# Nanobody substitutions at the surface of a WYL domain-containing protein

The target, a WYL domain-containing protein from an Actinomycetota bacterium (possibly one domain of it): MRSAVQKLSAVLGEGEVSAVEVALGPADPRILQVLQQAAGASSVLALSYFSYGRDQATDREVDPYSVLSREGHWYLLAYCHLMEAERLFRVDRVQKAELTGDSFDPPDLISQVGATLSGTSRSVELIGPESISWVADAYPYDVFEQNPDGTVRLVLPVTATPWLERLLLRLDPSTVATDGLSGESLNRVRSAAAQRILNRYLPR

The starting binder, a 114-residue nanobody: DVQLQESGGGLVQAGGSLRLSCAASGSTSGIENMGWWRQAPGKEREFVARILSLGIIRLADSVKGRFTISIDSAENTLALQMNRLKPEDTAVYYCFAVSDDKYWGQGTQVTVSS

The two are predicted to dock like this:
């Protein structure tokens, strides 16, 4: 089976693979809801999961610990019964997720280590024209609001500067981007990233 | 396939330190979880520590405050810094890595004399 991501990667080349993953959209809300429900209730899940290394989906039971967002992707942190190990499952590779009716006892150590991701994540606030709404379809977000003046407001978790720079360069130039914690404008970050690209191809 | 090669084991007096290393080679791009298990004579294997590709660390209670796990991404190696070693830490230490499959190293002996 050949996925749409594989076809687009062949056409667009290696440097644009991450952009293609962004364009293929966010995690399926129905799957996210099941994963979050199962993690919150310490309920065992049956997953159908696509593995690029094997170019096929395989089935497994997992003990879901937490649903995480990092670098524009959703992850499920879970203990995999098949692998007898903890795994970070990409949610956009989960084809099916079903509650099995079984429960597990979550280990305390997971809350000491794994929970820090949600509590310490930096965020970015985007305010711009309705045309930037695709960001909410492509990435996990904390807030999506439509303002009375027709603009949209998005708040996204961000953990990596190179990812943030690439996002900012794709947005409508009128978009106001600010650091969610400090309130600092990120327009200088966007301008610097754009200038580095121009210097590579059009030196002045 | 992934191949794992441990090094750094040996004999050390109680209170001393050792640094274990695990070099990963082969098809390493999909590795998301690396760590250490150990097995003392006559006992079952026990978890020691692991680090996920997102930087999330878990340590067994018996080694918290004494052991530190890290990845040297330039060398593609996993390290376990073991401080304030006790005779109870005597074991064969096995490196593991998880991707779509799970891989084990052959183990390195750590012996802590009293």
């Amino acid at each position: 089976m050949r996925s749409a991501v594989q076809k687009l990667s062949a056409v667009l080349g290696e440097g644009e693979v991450s952009a293609v993953e962004v364009a293929l959209g966010p995690a399926d809300p129905r799957i996210l809801q099941v994963l979050q429900q199962a993690a919150g209730a310490s309920s065992v899940l049956a997953l159908s999961y696509f593995s690029y290394g094997r170019d096929q989906a395989t089935d497994r039971e997992v003990d879901p610990y937490s649903v995480l967002s990092r670098e524009g992707h959703w992850y499920l942190l879970a203990y995999c019964h098949l692998m007898e190990a903890e795994r970070l499952f990409r949610v956009d590779r989960v084809q099916k997720a079903e509650l099995t009716g079984d429960s597990f006892d979550p280990p305390d150590l997971i809350s000491q280590v794994g929970a820090t991701l949600s509590g310490t994540s930096r965020s970015v606030e985007l305010i711009g024209p309705e045309s930037i709404s695709w960001v909410a379809d492509a990435y996990p977000y904390d807030v999506f609001e439509q303002n009375p003046d027709g603009t949209v407001r998005l708040v996204l978790p961000v953990t990596a500067t190179p990812w943030l720079e690439r996002l900012l360069l794709r947005l409508d130039p009128s978009t106001v981007a600010t650091d969610g914690l400090s309130g600092e404008s990120l327009n200088r970050v966007r301008s610097a990233a754009a200038q580095r690209i121009l210097n590579r191809y059009l030196p002045r | 396939d992934v191949q794992l090669q441990e090094s750094g084991g040996g004999l050390v007096q109680a209170g001393g330190s050792l640094r274990l290393s695990c070099a990963a080679s082969g098809s390493t791009s999909g590795i998301e979880n690396m760590g250490w298990w150990r097995q003392a004579p006559g006992k079952e294997r026990e978890f020691v520590a692991r680090i996920l590709s997102l930087g999330i660390i878990r340590l067994a209670d018996s080694v918290k405050g004494r052991f530190t796990i890290s990845i040297d991404s330039a060398e593609n190696t996993l390290a376990l810094q073991m401080n304030r070693l006790k005779p109870e830490d005597t074991a064969v230490y096995y490196c593991f890595a998880v991707s779509d499959d799970k891989y084990w190293g052959q183990g390195t002996q750590v012996t802590v004399s009293s």

The site includes a target strand running from Glu84 to Leu88, neighboring strands bearing Leu68, Arg70, Tyr75 and Leu77, and a loop spanning Ser51 to Arg54. All structures and binding effects described here are computed, and none is measured. Residues are numbered sequentially along each chain, without an antibody numbering scheme. Each mutant is compared with the parent sequence, the best design up to that point. Substitutions are always in the binder, and the residues they contact belong to the target.

## CDR2 and the flanking loops

The first mutant is Ile57→Thr + Asp101→Ser. Binder Ile57 has no steady contact, while Asp101 in CDR3 forms a salt bridge with target Arg54. The modelled interaction gets much weaker, and no reliable pose emerges. Serine cannot supply the charge for that bridge, a plausible cause, although the two substitutions are not separated.

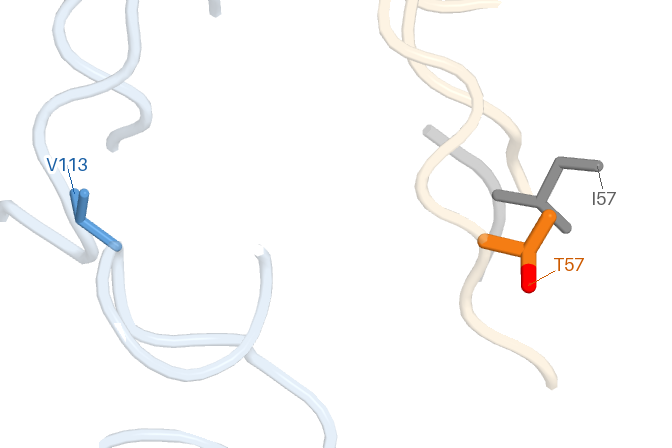
Ile57→Thr near target Val113, with the old side chain in gray, the new one in orange and target residues in blue. Throughout, dashed lines are the polar contacts of just the one model drawn; the discussion ignores those that don't recur across predictions.

Leu54→Gly + Ile56→Phe alters the tip of CDR2, where Leu54 rests against target Arg70, Tyr75 and Leu88, and Ile56 grazes Leu68. This mutant comes out behind in the prediction. Its placement is uncertain, but glycine leaves no side chain to cover that patch, and the phenyl ring may fit poorly.

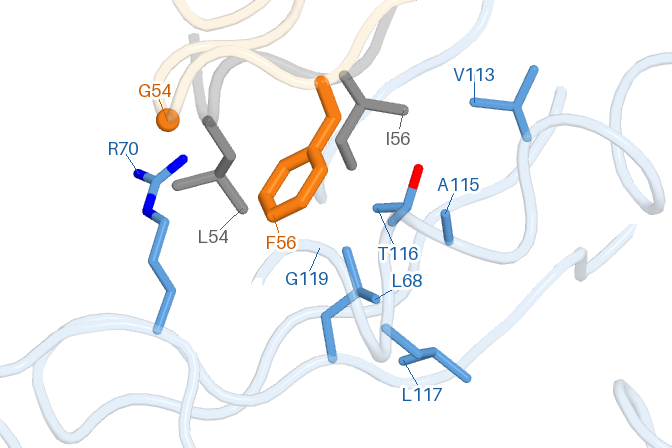
Leu54→Gly + Ile56→Phe, with target residues including Leu68, Arg70 and Leu117.

Ile56→Trp changes only the residue that grazes target Leu68. The result is a predicted loss, again without a dependable pose. Together with the phenylalanine mutant, it suggests that this position accommodates aromatic bulk poorly.

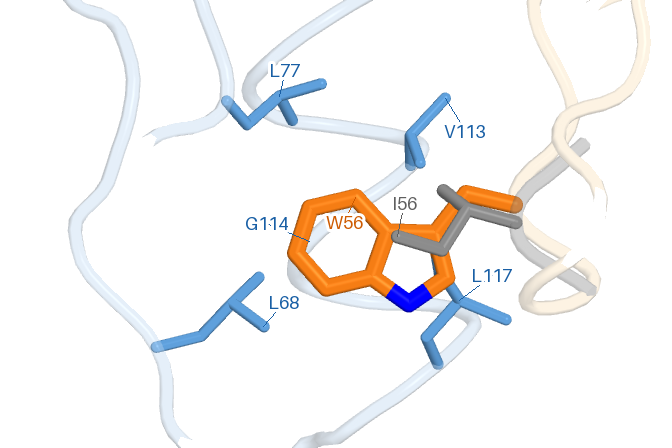
Ile56→Trp among target Leu68, Leu77, Val113 and Leu117.

Ser29→Ala removes a hydroxyl from a CDR1 residue with no lasting contact. Predicted binding is essentially unchanged, and the parent sequence stays. Ala29 also lacks a partner. The pose shifts, with binder Arg50 packing against target Glu86 and binder Lys64 pairing with target Asp108, to no net benefit.

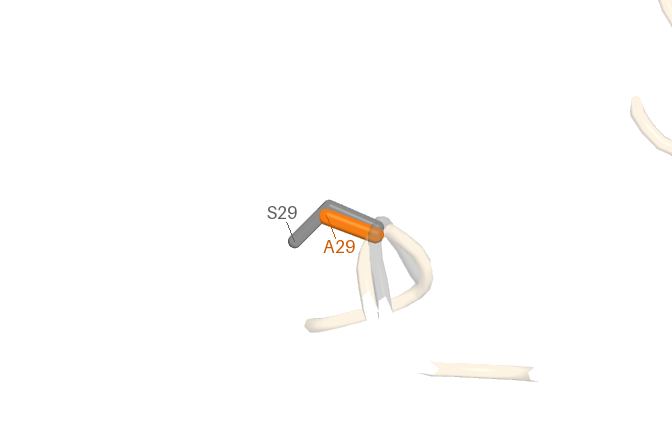
Ser29→Ala, with the old binder laid onto the new pose and no target residue close enough to draw.

Leu54→Ile rearranges the side chain that lies against target Arg70, Tyr75 and Leu88. The modelled interaction gets stronger, and this mutant becomes the parent sequence. Ile54 keeps Arg70 and Leu88 but leaves Tyr75, while binder Arg50 gains packing against Glu86. Isoleucine branches closer to the backbone, which may steady the loop while preserving a nonpolar surface of the same size.

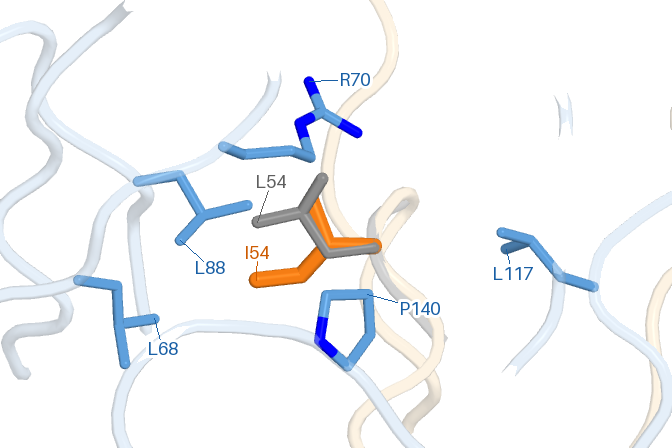
Leu54→Ile near target Leu68, Arg70 and Leu88, with the old binder laid onto the new pose.

Ile51→Tyr enlarges a CDR2 residue that makes no sustained contact with the target. A predicted loss follows. Tyr51 finds no partner either, and the pose moves. The contacts do not explain the result, though the ring may disturb the packing that supports the loop.

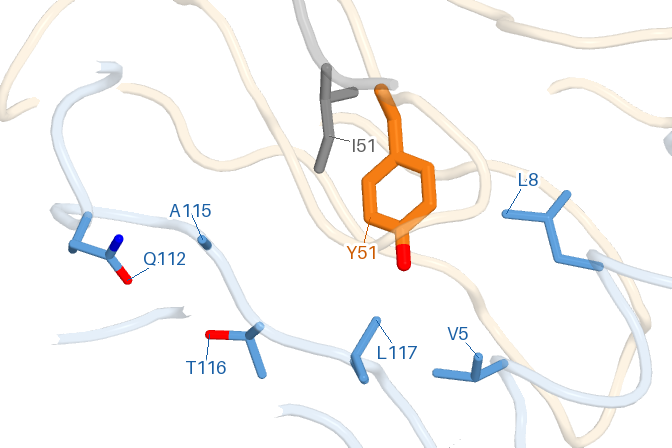
Ile51→Tyr, with target residues including Gln112, Ala115, Thr116 and Leu117.

## Contacts along the target strand and adjacent loop

Asn33→Thr replaces the CDR1 residue that hydrogen-bonds to the backbone of target Glu86. The mutant falls behind in the prediction. Thr33 keeps that bond and binder Val98 gains packing against Arg87, but binder Asp100 loses its hydrogen bond to the Gly53 backbone. The cost may therefore be indirect, arising from a small adjustment of CDR3.

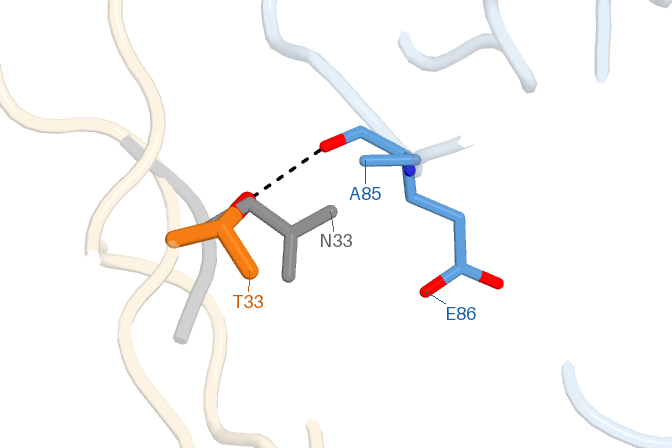
Asn33→Thr beside target Ala85 and Glu86.

In Gly55→Arg + Asp101→Gly, the original Gly55 has no steady partner and Asp101 pairs with target Arg54. The modelled interaction weakens. In a shifted pose, Arg55 remains without contacts, Gly101 only brushes Met83, and binder Asp100 loses its hydrogen bond to Ser51. Reduced polar contact with the target loop is a likely contributor, although replacing Gly55 could also strain CDR2.

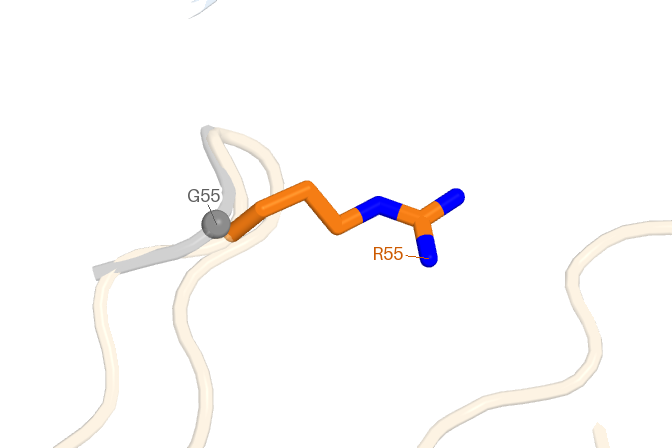
Gly55→Arg, with the old binder laid onto the new pose and no target residue within drawing range.

Glu32→Leu + Leu52→Gly changes CDR1 and CDR2 together. Glu32 packs against target Arg87, forms a salt bridge with it and hydrogen-bonds to the Leu88 backbone, while binder Leu52 lies against Leu77. The predicted loss is large, and the complex has no reliable pose. Removing either the charge or the nonpolar packing could be responsible.

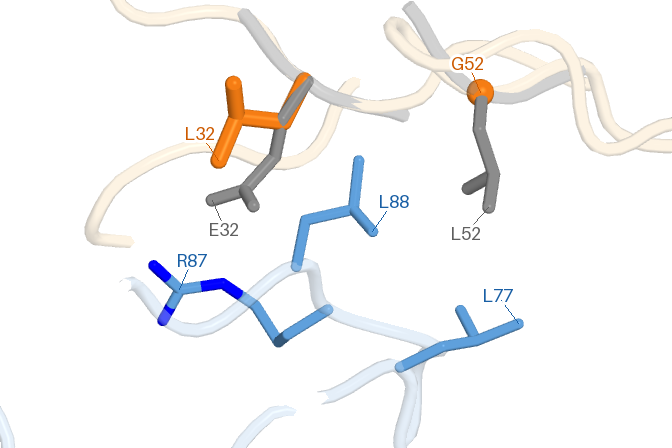
Glu32→Leu + Leu52→Gly near target Leu77, Arg87 and Leu88, with the mutant laid onto the earlier pose.

Val98→Pro + Asp100→Val falls within CDR3. Val98 packs against target Ala85, and Asp100 pairs with Arg87 while hydrogen-bonding to Ser51, Gly53 and Arg54. The mutant comes out far behind in the prediction, with no trustworthy placement. Valine cannot reproduce the carboxylate's interactions, and proline may also distort the loop.

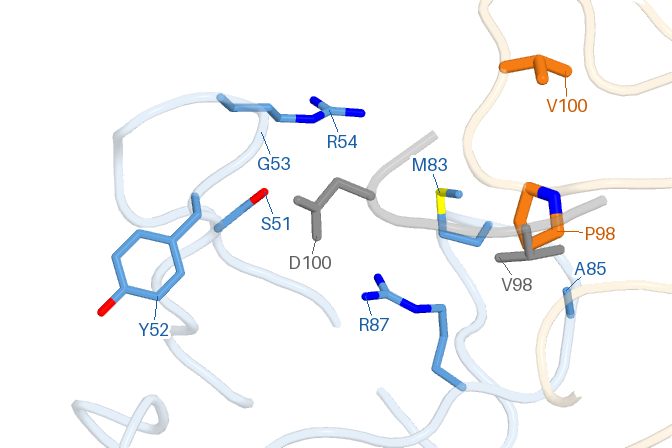
Val98→Pro + Asp100→Val near target Ser51, Arg54, Ala85 and Arg87, with the mutant laid onto the earlier pose.

Ile54→Val + Asp101→Pro shortens the residue touching target Arg70 and Leu88 and replaces the partner of target Arg54. The modelled interaction gets much weaker, and no pose is dependable. Every mutant so far that replaces Asp101 is a predicted loss, which suggests that its charge matters, but each also carries another substitution.

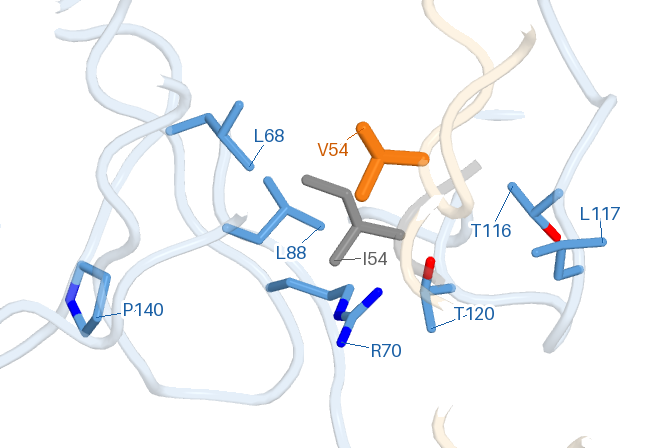
Ile54→Val, with target residues including Leu68, Arg70 and Leu88.

Ser29→Ala is tested again, now alongside Ile54, with Ser29 still lacking a steady contact. The prediction stays about level, and the substitution is not kept. Ala29 makes no lasting contact either, so the hydroxyl appears to matter little in this setting.

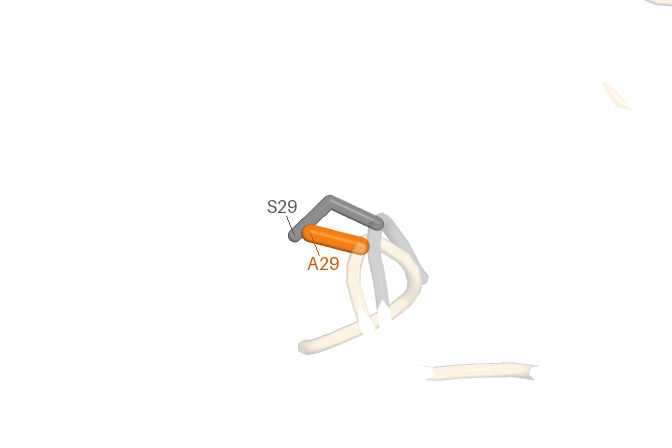
Ser29→Ala, with no target residue near enough to be shown.

## The surroundings of target Arg87

Glu32→Asp + Ile57→Pro shortens the acid that engages target Arg87 and the Leu88 backbone, and replaces a residue that brushes Gln112. The pair yields a predicted gain and enters the parent sequence. Asp32 keeps those interactions and adds packing against Leu88, while Pro57 grazes Thr116. As the pose shifts, binder Val98 gains contact with Met83 and Arg87, although Arg50 loses its packing against Glu86 and Asp100 its bond to Gly53. The shorter acid may draw the strand closer, or proline may stiffen CDR2; neither is tested alone.

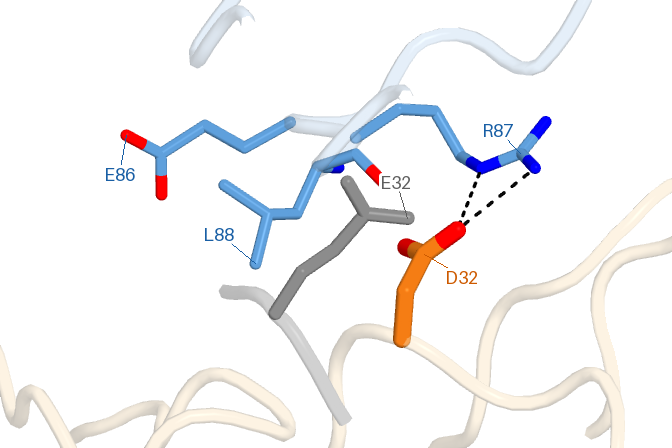
Glu32→Asp beside target Glu86, Arg87 and Leu88.

Ser29→Ala + Ser99→Gly combines the contact-free CDR1 position with one whose backbone hydrogen-bonds to target Arg87. This mutant comes out ahead in the prediction, and both substitutions are carried forward. Gly99 retains the bond, and Ala29 now packs against target Tyr52. Glycine may let CDR3 settle more easily. The earlier neutral results for Ala29 point toward Gly99, but the new tyrosine contact leaves the credit uncertain.

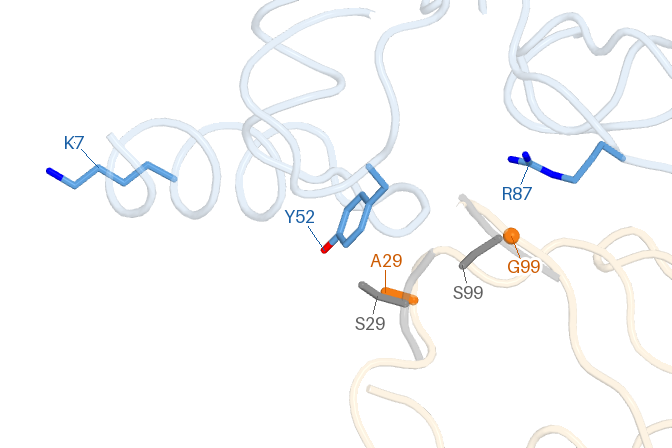
Ser29→Ala + Ser99→Gly with target Lys7, Tyr52 and Arg87.

Gly99→Leu + Asp100→Tyr adds bulk where Gly99 bonds to target Arg87 through its backbone and Asp100 engages Ser51 and Arg87. A large predicted loss results. Leu99 keeps the backbone bond, but Tyr100 only packs against target Arg54. The pose shifts, binder Asp101 loses its salt bridge to Arg54, and Val98 leaves Met83. The new packing seems a poor exchange for the lost charge pairs.

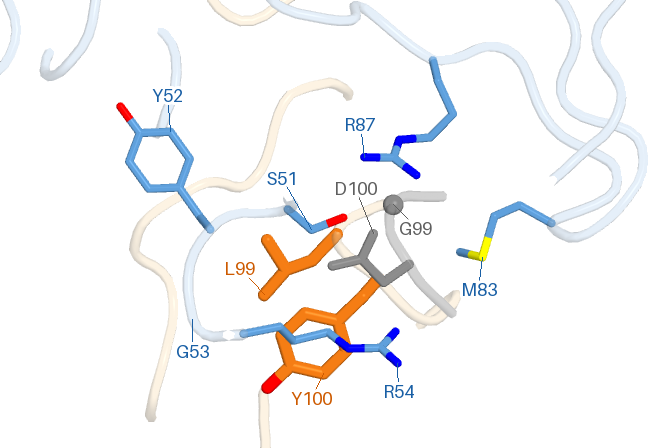
Gly99→Leu + Asp100→Tyr, with target residues including Ser51, Arg54 and Arg87.

Asp32→Gly + Leu52→Val trims the acid that holds target Arg87 and Leu88, along with the leucine resting against Leu77 and Leu88. The modelled interaction weakens sharply. Gly32 only grazes Leu88, and Val52 lies against Glu86 instead. In the altered pose, binder Ile54 trades Arg70 and Tyr75 for Val113, and binder Asn33 and Ser53 gain hydrogen bonds to Glu86 and Arg70, respectively. These apparently cannot offset the lost salt bridge and nonpolar packing.

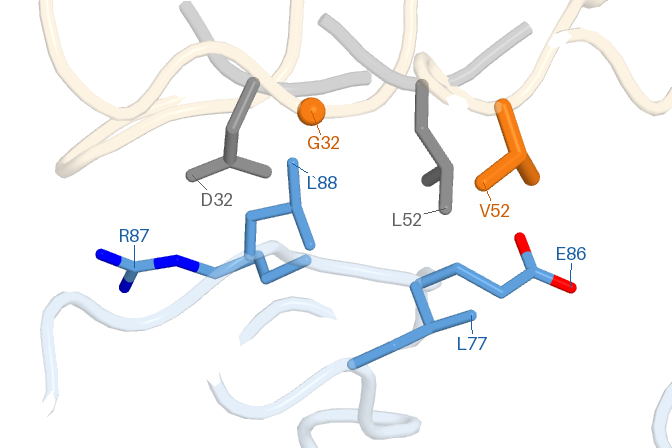
Asp32→Gly + Leu52→Val with target Leu77, Glu86, Arg87 and Leu88.

Asp100→Lys + Lys102→Phe reverses the charge facing target Ser51 and Arg87 and removes a lysine that hydrogen-bonds to the backbones of Met83 and Glu84. The prediction puts this mutant behind. Lys100 packs against target Arg54 and Phe102 against Ala85, while binder Val98 loses Met83 and Ala85, and Asp101 loses its salt bridge. A positive charge probably suits this arginine-lined region poorly, though the phenylalanine may share the cost.

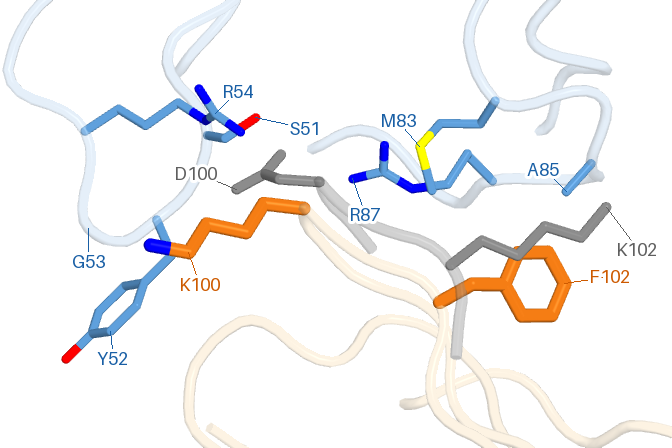
Asp100→Lys + Lys102→Phe, with target residues including Arg54, Met83, Ala85 and Arg87.

Ser53→Gly + Gly99→Thr changes a CDR2 residue that skims target Leu88 and the glycine whose backbone bonds to Arg87. The outcome is a predicted loss. Both contacts persist, so they offer no explanation. Threonine may restrict the CDR3 backbone, or Gly53 may loosen CDR2.

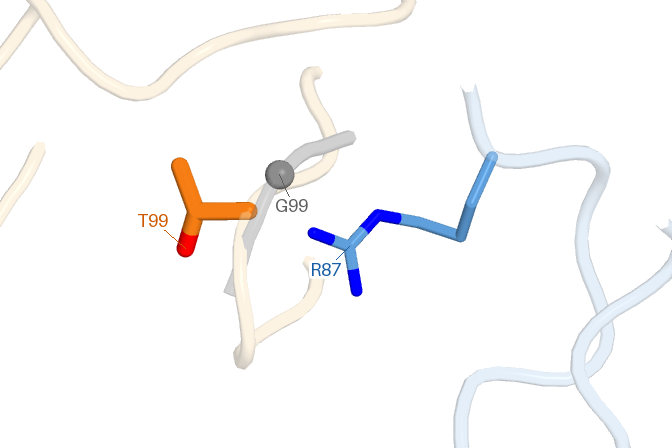
Gly99→Thr beside target Arg87.

## The resulting interface

The best design overall carries Ser29→Ala + Glu32→Asp + Leu54→Ile + Ile57→Pro + Ser99→Gly. It comes out far ahead of the starting nanobody in the prediction, with moderate confidence in the modelled interface.

Its sequence: DVQLQESGGGLVQAGGSLRLSCAASGSTAGIDNMGWWRQAPGKEREFVARILSIGIPRLADSVKGRFTISIDSAENTLALQMNRLKPEDTAVYYCFAVGDDKYWGQGTQVTVSS

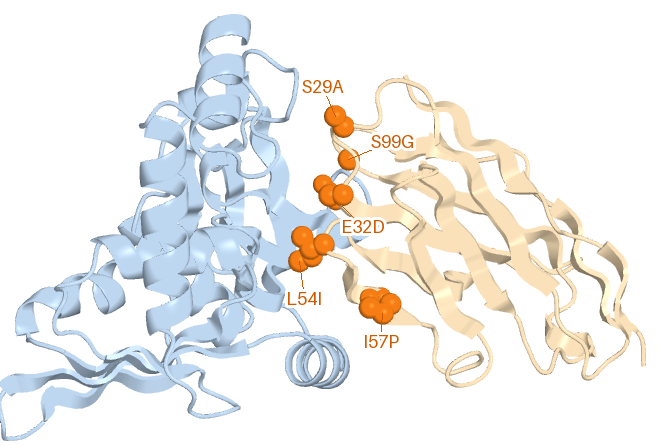
The final complex, with the target in pale blue, the binder in pale orange and the side chains that differ from the start as orange spheres.

The predictions favor a binder that meets the target's arginines with acids: Asp32 and Asp100 at target Arg87, and Asp101 at target Arg54. Binder Arg50 and Arg58 pair with target Glu86, while binder Asn33 and Lys102 bond to the target backbone. Of these last four, only Asn33 is tested alone, and it is preferred to threonine.

Nonpolar contacts are carried by medium-sized aliphatic side chains. Binder Leu52 covers target Leu77 and Leu88, Val98 lies against target Met83, Ala85 and Arg87, and Ile54, preferred to leucine, meets target Arg70, Tyr75 and Leu88 in the final pose. The favored design also has small residues at binder positions 29 and 99 and proline at 57, each gained as part of a pair.

The predictions disfavor tyrosine at binder position 51 and tryptophan at 56. Evidence from paired substitutions also argues against removing the acids at 32, 100 or 101, shrinking the side chains at 52 or 54, and adding bulk at 99.